The binding site on this bacterial HicA-like toxin, from the HicAB toxin-antitoxin system, posed a problem of mixed chemistry. Lysines and arginines lay among valines, prolines and polar side chains, so a binder had to cover nonpolar surface without stranding charges or hydrogen-bonding groups. All structures and outcomes here were computed, with no experimental confirmation.

Target sequence: MSGTKRKCKLVKAILTNCKHVSFEDMDKLLRAFGYEPKQPRGGSSHFVYRKKGAMPITIPFKRPFLKEVYVKQVIKLLKLEEFYEEECE

Starting minibinder, 64 residues: DIDEKVEDLLNLFDEAVEKVDDVKLLEEFLVKEAVATAYMNNGDDDKAEAAIKSLSREIREAMQ

Folding the sequences together gives this model.
């Protein structure tokens, strides 16, 4: 699957069901958009995602699903609705 | 240790997510957390610590 088509699939899943987003789903999305997690220190339940020139994004490792506030923040920060309309049709 | 202070802040925020009904306020807290983390990533520990202390106070006040 091409990079853009993979991004579209990941974004569609998150926009369709923002209350059922696992940590693994968020990790795949963030990596697809060029973010990389910093190794958490021992005992930390939070992953800090970094991308050059962008504000860092912190995501807790929680099961089964992330709290909606974290998902909505990523949707807004990465402008995922606009990305989907413009790039994924 | 600045990393430990950030972890304490993030745990405090997770508690606020369960107790605070104002979603826009929680979103503002996440923006401020990102700023603090950016200072830490840039090696500006003094600004990171000041941002953490200020945000921690705001979060505790929101939960009262």
């Amino acid at each position: 699957m091409s990079g853009t088509k993979r991004k579209c699939k990941l974004v569609k899943a998150i926009l369709t069901n923002c209350k059922h987003v696992s940590f693994e789903d968020m990790d795949k999305l963030l990596r697809a958009f060029g973010y990389e997690p910093k190794q958490p220190r021992g005992g930390s339940s939070h992953f800090v995602y970094r991308k050059k020139g962008a504000m860092p994004i912190t995501i807790p490792f929680k099961r089964p699903f992330l709290k909606e506030v974290y998902v909505k923040q990523v949707i807004k920060l990465l402008k995922l609705e606009e990305f989907y309309e413009e790039e994924c049709e | 240790d600045i990393d430990e202070k950030v972890e304490d802040l993030l745990n405090l925020f997770d508690e606020a997510v369960e107790k605070v009904d104002d979603v826009k306020l929680l979103e503002e807290f996440l923006v401020k957390e990102a700023v603090a983390t950016a200072y830490m990533n840039n090696g500006d520990d003094d600004k990171a610590e000041a941002a953490i202390k200020s945000l921690s106070r705001e979060i505790r006040e929101a939960m009262q």

The binder met the toxin mainly through two helices. Each trial mutated the best design so far, called the reference, and was compared with it.

## Trial 1: D1Y/D14Q/N41W

Binder D1, at the N-terminus, formed a salt bridge with target R41. D14 in helix 1 hydrogen-bonded to target H46 and Y70, and N41 in helix 2 to target R50. D1Y/D14Q/N41W impaired predicted binding. Y1 found no steady partner and Q14 lost the bond to H46, although W41 lay against target K38, V48 and R50. The lost polar contacts may have mattered, but no single mutation could be blamed.

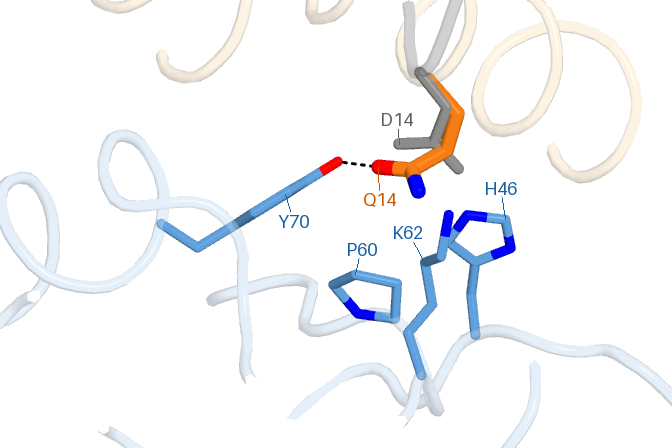
D14Q near target H46, P60 and Y70, with the old side chain gray, the new one orange and target residues blue. Here and below, any dashes link polar atoms that lie close in one sampled model; some don't hold up in repeat predictions, and the text doesn't count them.

## Trial 2: D3Y/E7N/N41E

In helix 1, D3 leaned on target R41 and E7 hydrogen-bonded to target S44 and the S45 backbone, while binder N41 engaged target R50. Given D3Y/E7N/N41E, the binder was expected to bind worse. Y3 stayed on R41 and E41 formed a salt bridge with R50, but N7 held only S44. Shortening and neutralizing E7 was one possible cause.

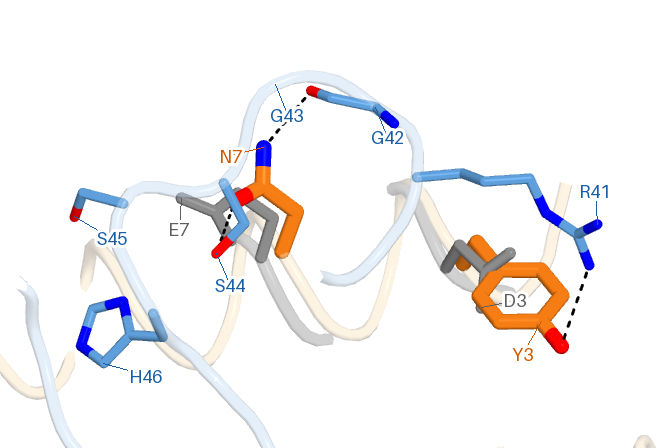
E7N and D3Y beside target R41, S44, S45 and H46.

## Trial 3: V17Q

V17 in helix 1 rested against target K67 and V69. What V17Q did to predicted binding was weaken it sharply. The binder could no longer be placed reliably, so its contacts were unknown. Presumably a longer, polar side chain suited this nonpolar contact poorly.

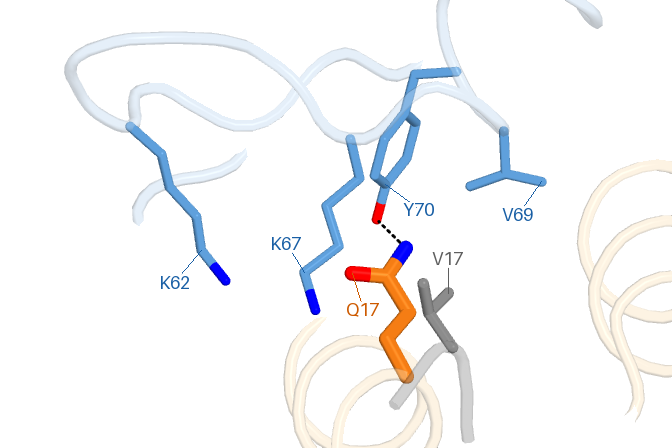
V17Q with target K67, V69 and Y70.

## Trial 4: D44E

D44, in a binder loop, had no lasting contact with the toxin. D44E was worth a look because it improved modelled binding, and the variant became the reference. E44 had no steady partner either. Binder D14 gained packing against target H46, but the contacts did not really explain the improvement.

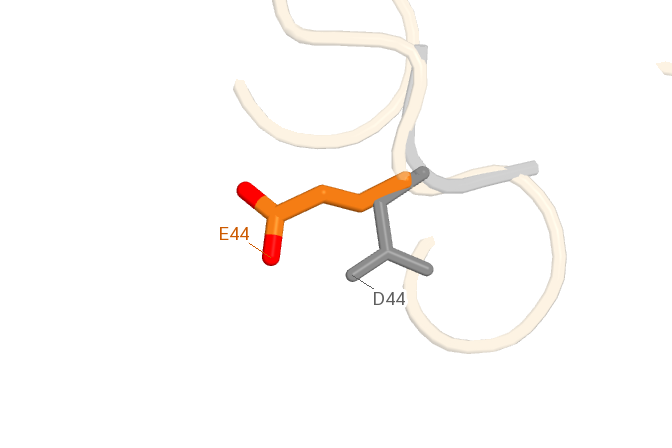
D44E, with no target residue close enough to be drawn.

## Trial 5: A34L

A34 in helix 2 just grazed target M55 and P56. With A34L, the binder was predicted to bind far worse. L34 reached target Q73 instead. The alanine probably occupied a tight space, where a leucine could not fit without disturbing how the helix sat.

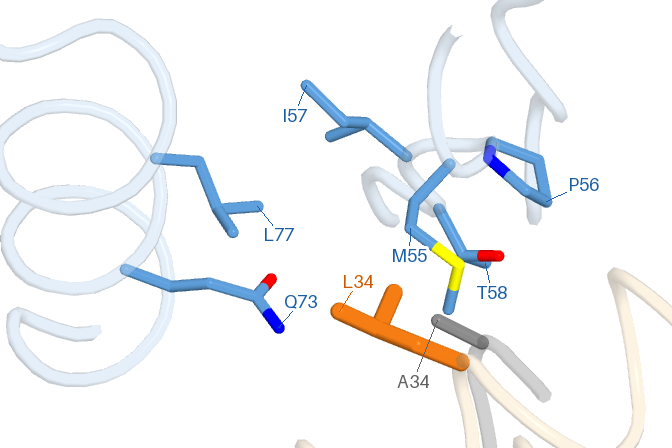
A34L among target M55, P56, T58 and Q73.

## Trial 6: M40W

M40 in helix 2 made no consistent contact with the target. The effect of M40W was to strengthen computed binding, and it was carried forward. W40 lay against target K38, P40 and V48, suggesting that the broad indole covered nonpolar surface that methionine had left unused. Binder E4 and E7 gained contacts with target R41, and binder V6 with target P40. Meanwhile D1 lost its salt bridge, E7 a bond to target H46, and T37 its contact with target P56.

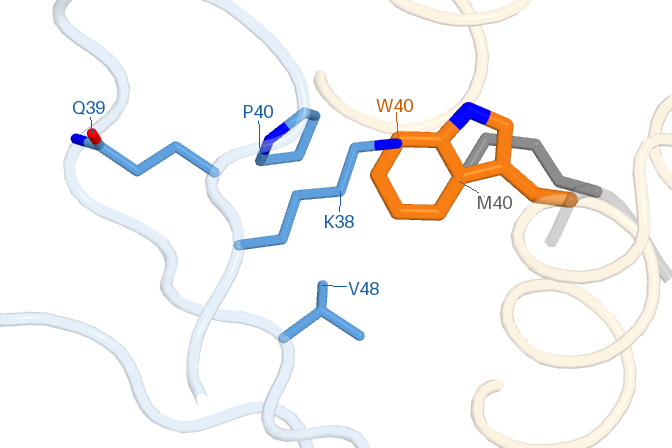
M40W with target K38, P40 and V48.

## Trial 7: L10R

L10 in helix 1 sat against target H46 and T58, with a backbone hydrogen bond to H46. L10R severely impaired predicted binding. R10 touched the same residues, but the hydrogen bond disappeared, as did helix 1 contacts with target P40 and R41. A long cation was probably hard to bury against so basic a surface.

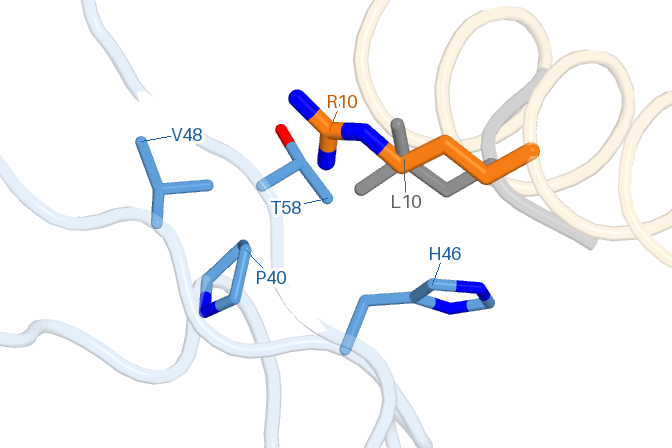
L10R with target P40, H46, V48 and T58.

## Trial 8: E4I

E4, early in helix 1, formed a salt bridge with target R41. Given E4I, the binder was expected to bind much worse. I4 made no steady contact, and binder E7 lost its packing against target S44. Losing an acid near the arginine plausibly contributed, though the contacts only partly explained so large a drop.

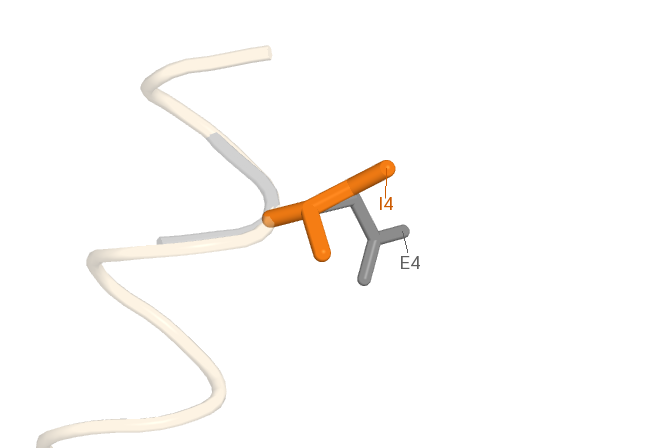
E4I, with the old binder laid onto the new pose and no target residue close enough to be drawn.

## Trial 9: E7R

Binder E7 now paired with target R41 and hydrogen-bonded to target S44. What E7R did to modelled binding was weaken it. R7 reached target P40, G42, S44 and the R41 backbone, but the salt bridges from positions 4 and 7 were gone, along with binder D14's bond to target H46. Charge reversal beside an arginine was the likely cost.

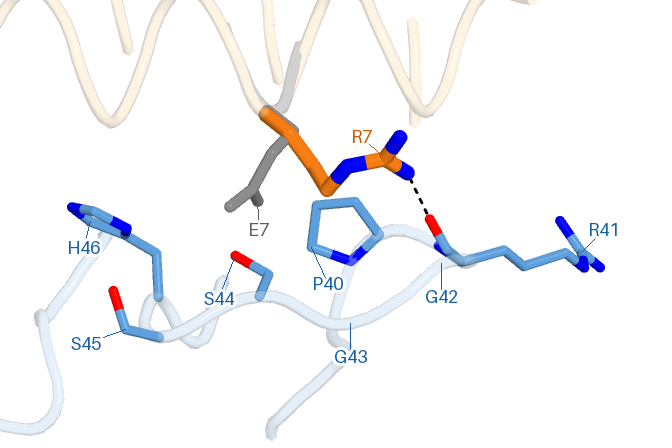
E7R along target P40, R41, G42 and S44.

## Trial 10: W40Y

Binder W40 covered target K38, P40 and V48. W40Y impaired binding in the prediction. Y40 traded that packing for a hydrogen bond to the P40 backbone, and binder E4 lost its salt bridge. The breadth of the indole seemed to matter more than simply having an aromatic ring.

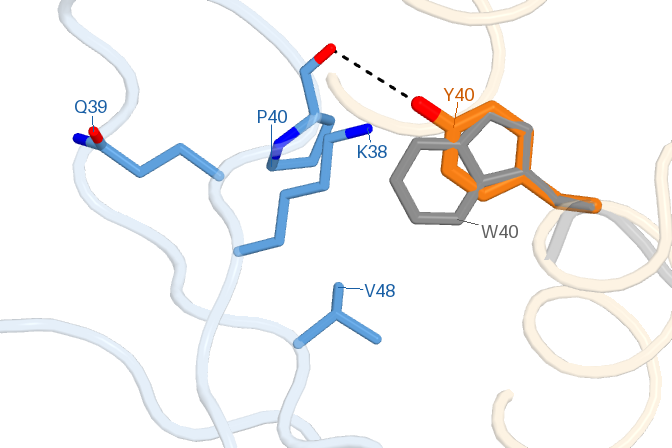
W40Y with target K38, P40 and V48.

## Trial 11: A38G

A38 in helix 2 rested on target P56. With A38G, the binder was predicted to bind about as well, and the reference stayed. G38 only brushed the proline, but binder T37 came into contact with it, perhaps making up for the missing methyl group.

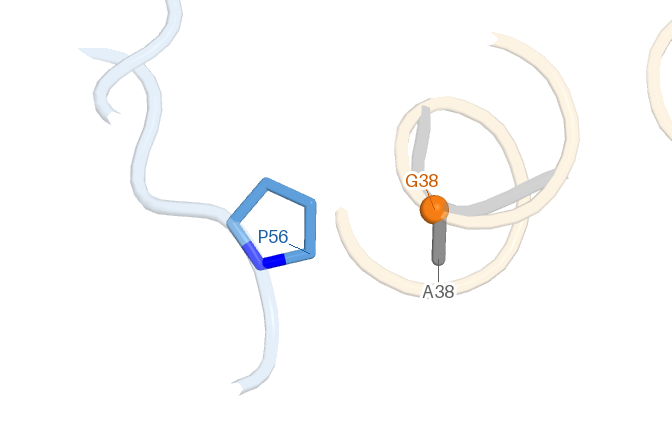
A38G beside target P56.

## Trial 12: D3L

Binder D3 by now only skimmed target P40. The effect of D3L was to weaken computed binding. L3 made the same marginal contact. Elsewhere, binder N41 gained a hydrogen bond to target R50, but E4 parted from target R41 and W40 from target K38. Negative charge here may have helped near the basic loop even without a direct salt bridge.

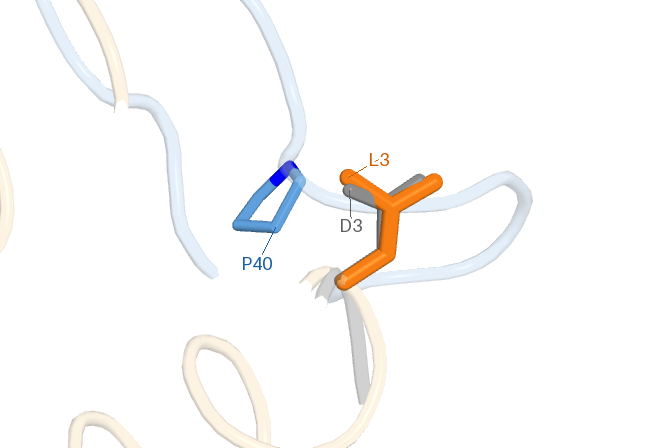
D3L beside target P40.

## Trial 13: V35W

V35 in helix 2 made glancing contact with target M55. V35W hardly moved predicted binding and was not kept. W35 did settle against the methionine, but added bulk at this apparently peripheral spot brought no net benefit.

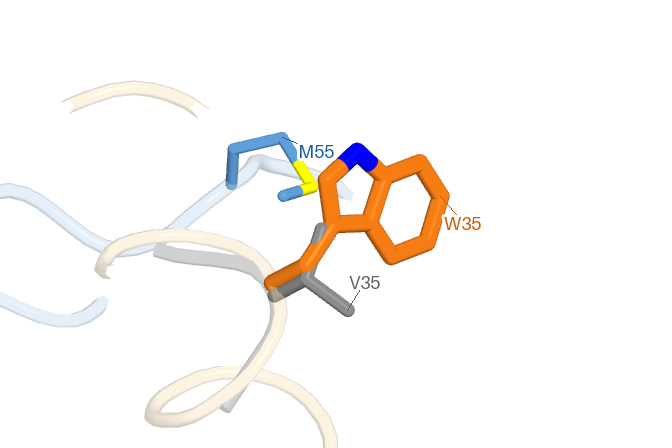
V35W beside target M55.

## Trial 14: E7Q

Binder E7 held target R41 by a salt bridge and target S44 by a hydrogen bond. Given E7Q, the binder was expected to bind worse. Q7 touched only target P40, and binder D14 lost its bond to target H46. Because glutamine nearly matches glutamate in size, this pointed to the charge, consistent with E7R and the variant containing E7N.

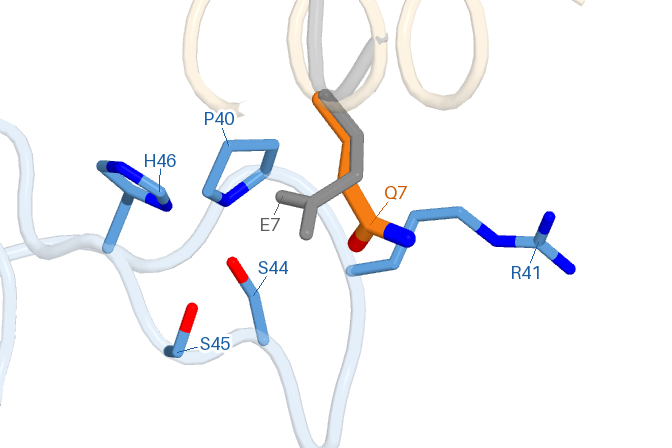
E7Q with target P40, R41 and S44.

## Trial 15: D3E

D3 in helix 1 lay at the fringe of target P40. What D3E did to modelled binding was leave it about as it was, so the reference kept aspartate. E3 made fuller contact with the proline. Set beside D3L, this suggested that charge counted for more than reach.

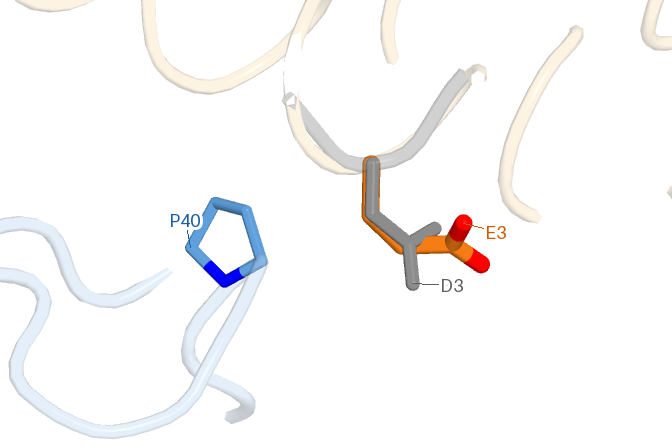
D3E beside target P40.

## Trial 16: D14F

Binder D14 hydrogen-bonded to target H46 and Y70 and lay against the histidine. D14F greatly impaired predicted binding. No trustworthy arrangement of the complex emerged. A phenyl ring cannot replace those hydrogen bonds, and it probably crowded the site as well.

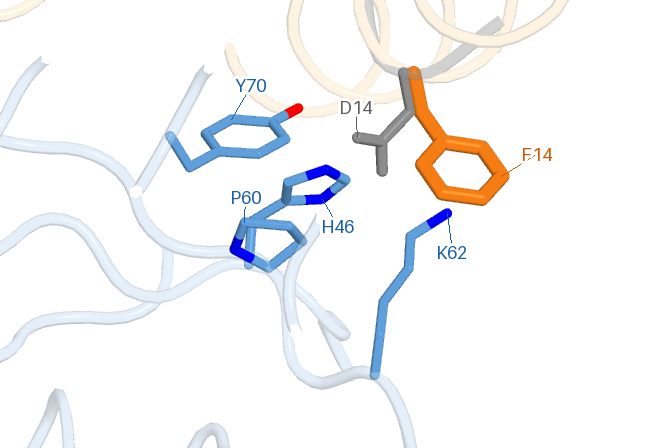
D14F laid onto the earlier design's pose, with target H46, P60, K62 and Y70.

## Trial 17: L10A/F13M/N41L

In helix 1, L10 contacted target H46 and T58, and F13 target Y70, while N41 in helix 2 rested on target R50. With L10A/F13M/N41L, the binder was expected to bind far worse. The pose shifted: A10 lost T58, M13 only grazed H46, and L41 moved to target K38 and V48. Contacts with target R41 and S44 also fell away. A cavity left by removing L10 was plausible, but this trial could not separate the mutations.

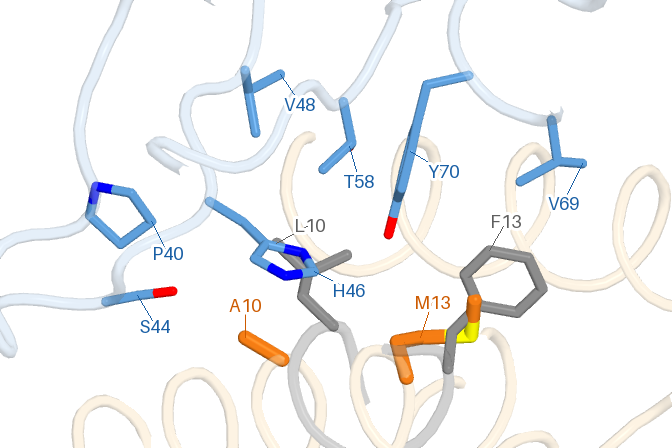
L10A and F13M with target H46, T58 and Y70.

## Trial 18: F13M/E33Q/N41L

Binder F13 leaned on target Y70 and N41 on target R50, while E33 in helix 2 just reached target T58. The effect of F13M/E33Q/N41L was to strengthen predicted binding, and the variant became the reference. M13 and Q33 touched Y70 and T58 only lightly, L41 spanned target R50 and P56, and binder D14 gained contact with target P60. The leucine's nonpolar packing may have helped, but the credit belonged to the set. Since F13M and N41L also appeared in trial 17, L10A became the likelier culprit there, although E33Q differed too.

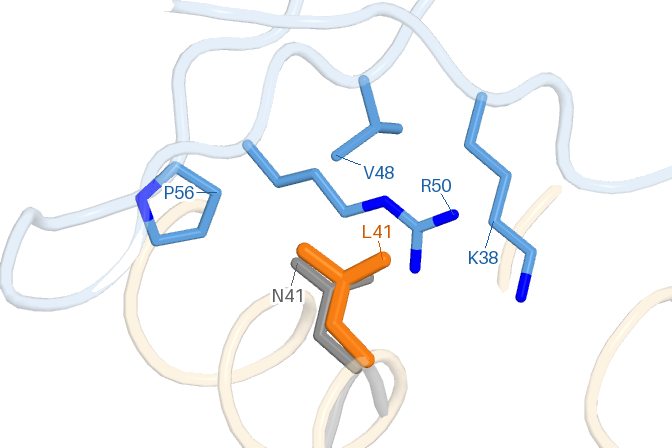
N41L with target K38, V48, R50 and P56.

## The best design and what the target wants

The best design carried F13M/E33Q/M40W/N41L/D44E. It was predicted to bind far better than the start, with a confidently modelled interface.

Final sequence: DIDEKVEDLLNLMDEAVEKVDDVKLLEEFLVKQAVATAYWLNGEDDKAEAAIKSLSREIREAMQ

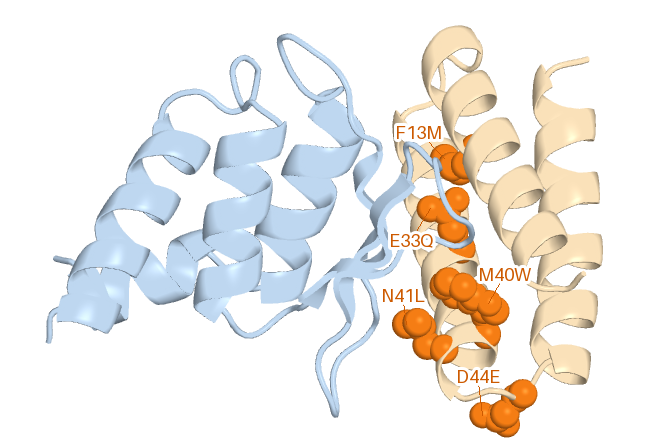
The whole final complex, with the target pale blue, the binder pale orange and side chains that differ from the start as orange spheres.

The predictions favored nonpolar packing from both helices. On helix 1, that meant leucine at 10 against target H46 and T58, and valine at 17 against target K67, V69 and Y70. On helix 2, it meant a broad tryptophan at 40 over target K38, P40 and V48, and a small residue at 34. Binder L30 also lay on target V69, Y70 and Q73 but was never varied, and L41 was favored only in combination. Positions 35 and 38 tolerated the mutations tried.

Around that packing, the predictions favored acids: binder positions 3, 4 and 7 near the target's R41 loop, and D14 hydrogen-bonding to target H46 and Y70. Binder E18 and E27, both untested, added salt bridges to the target's lysines, E18 with K62 and K67 and E27 with K76. The changes to avoid, by these predictions, were neutralizing or reversing the acids early in helix 1, putting charged or polar side chains at 10 or 17, adding nonpolar bulk at 14 or 34, and shrinking the ring at 40.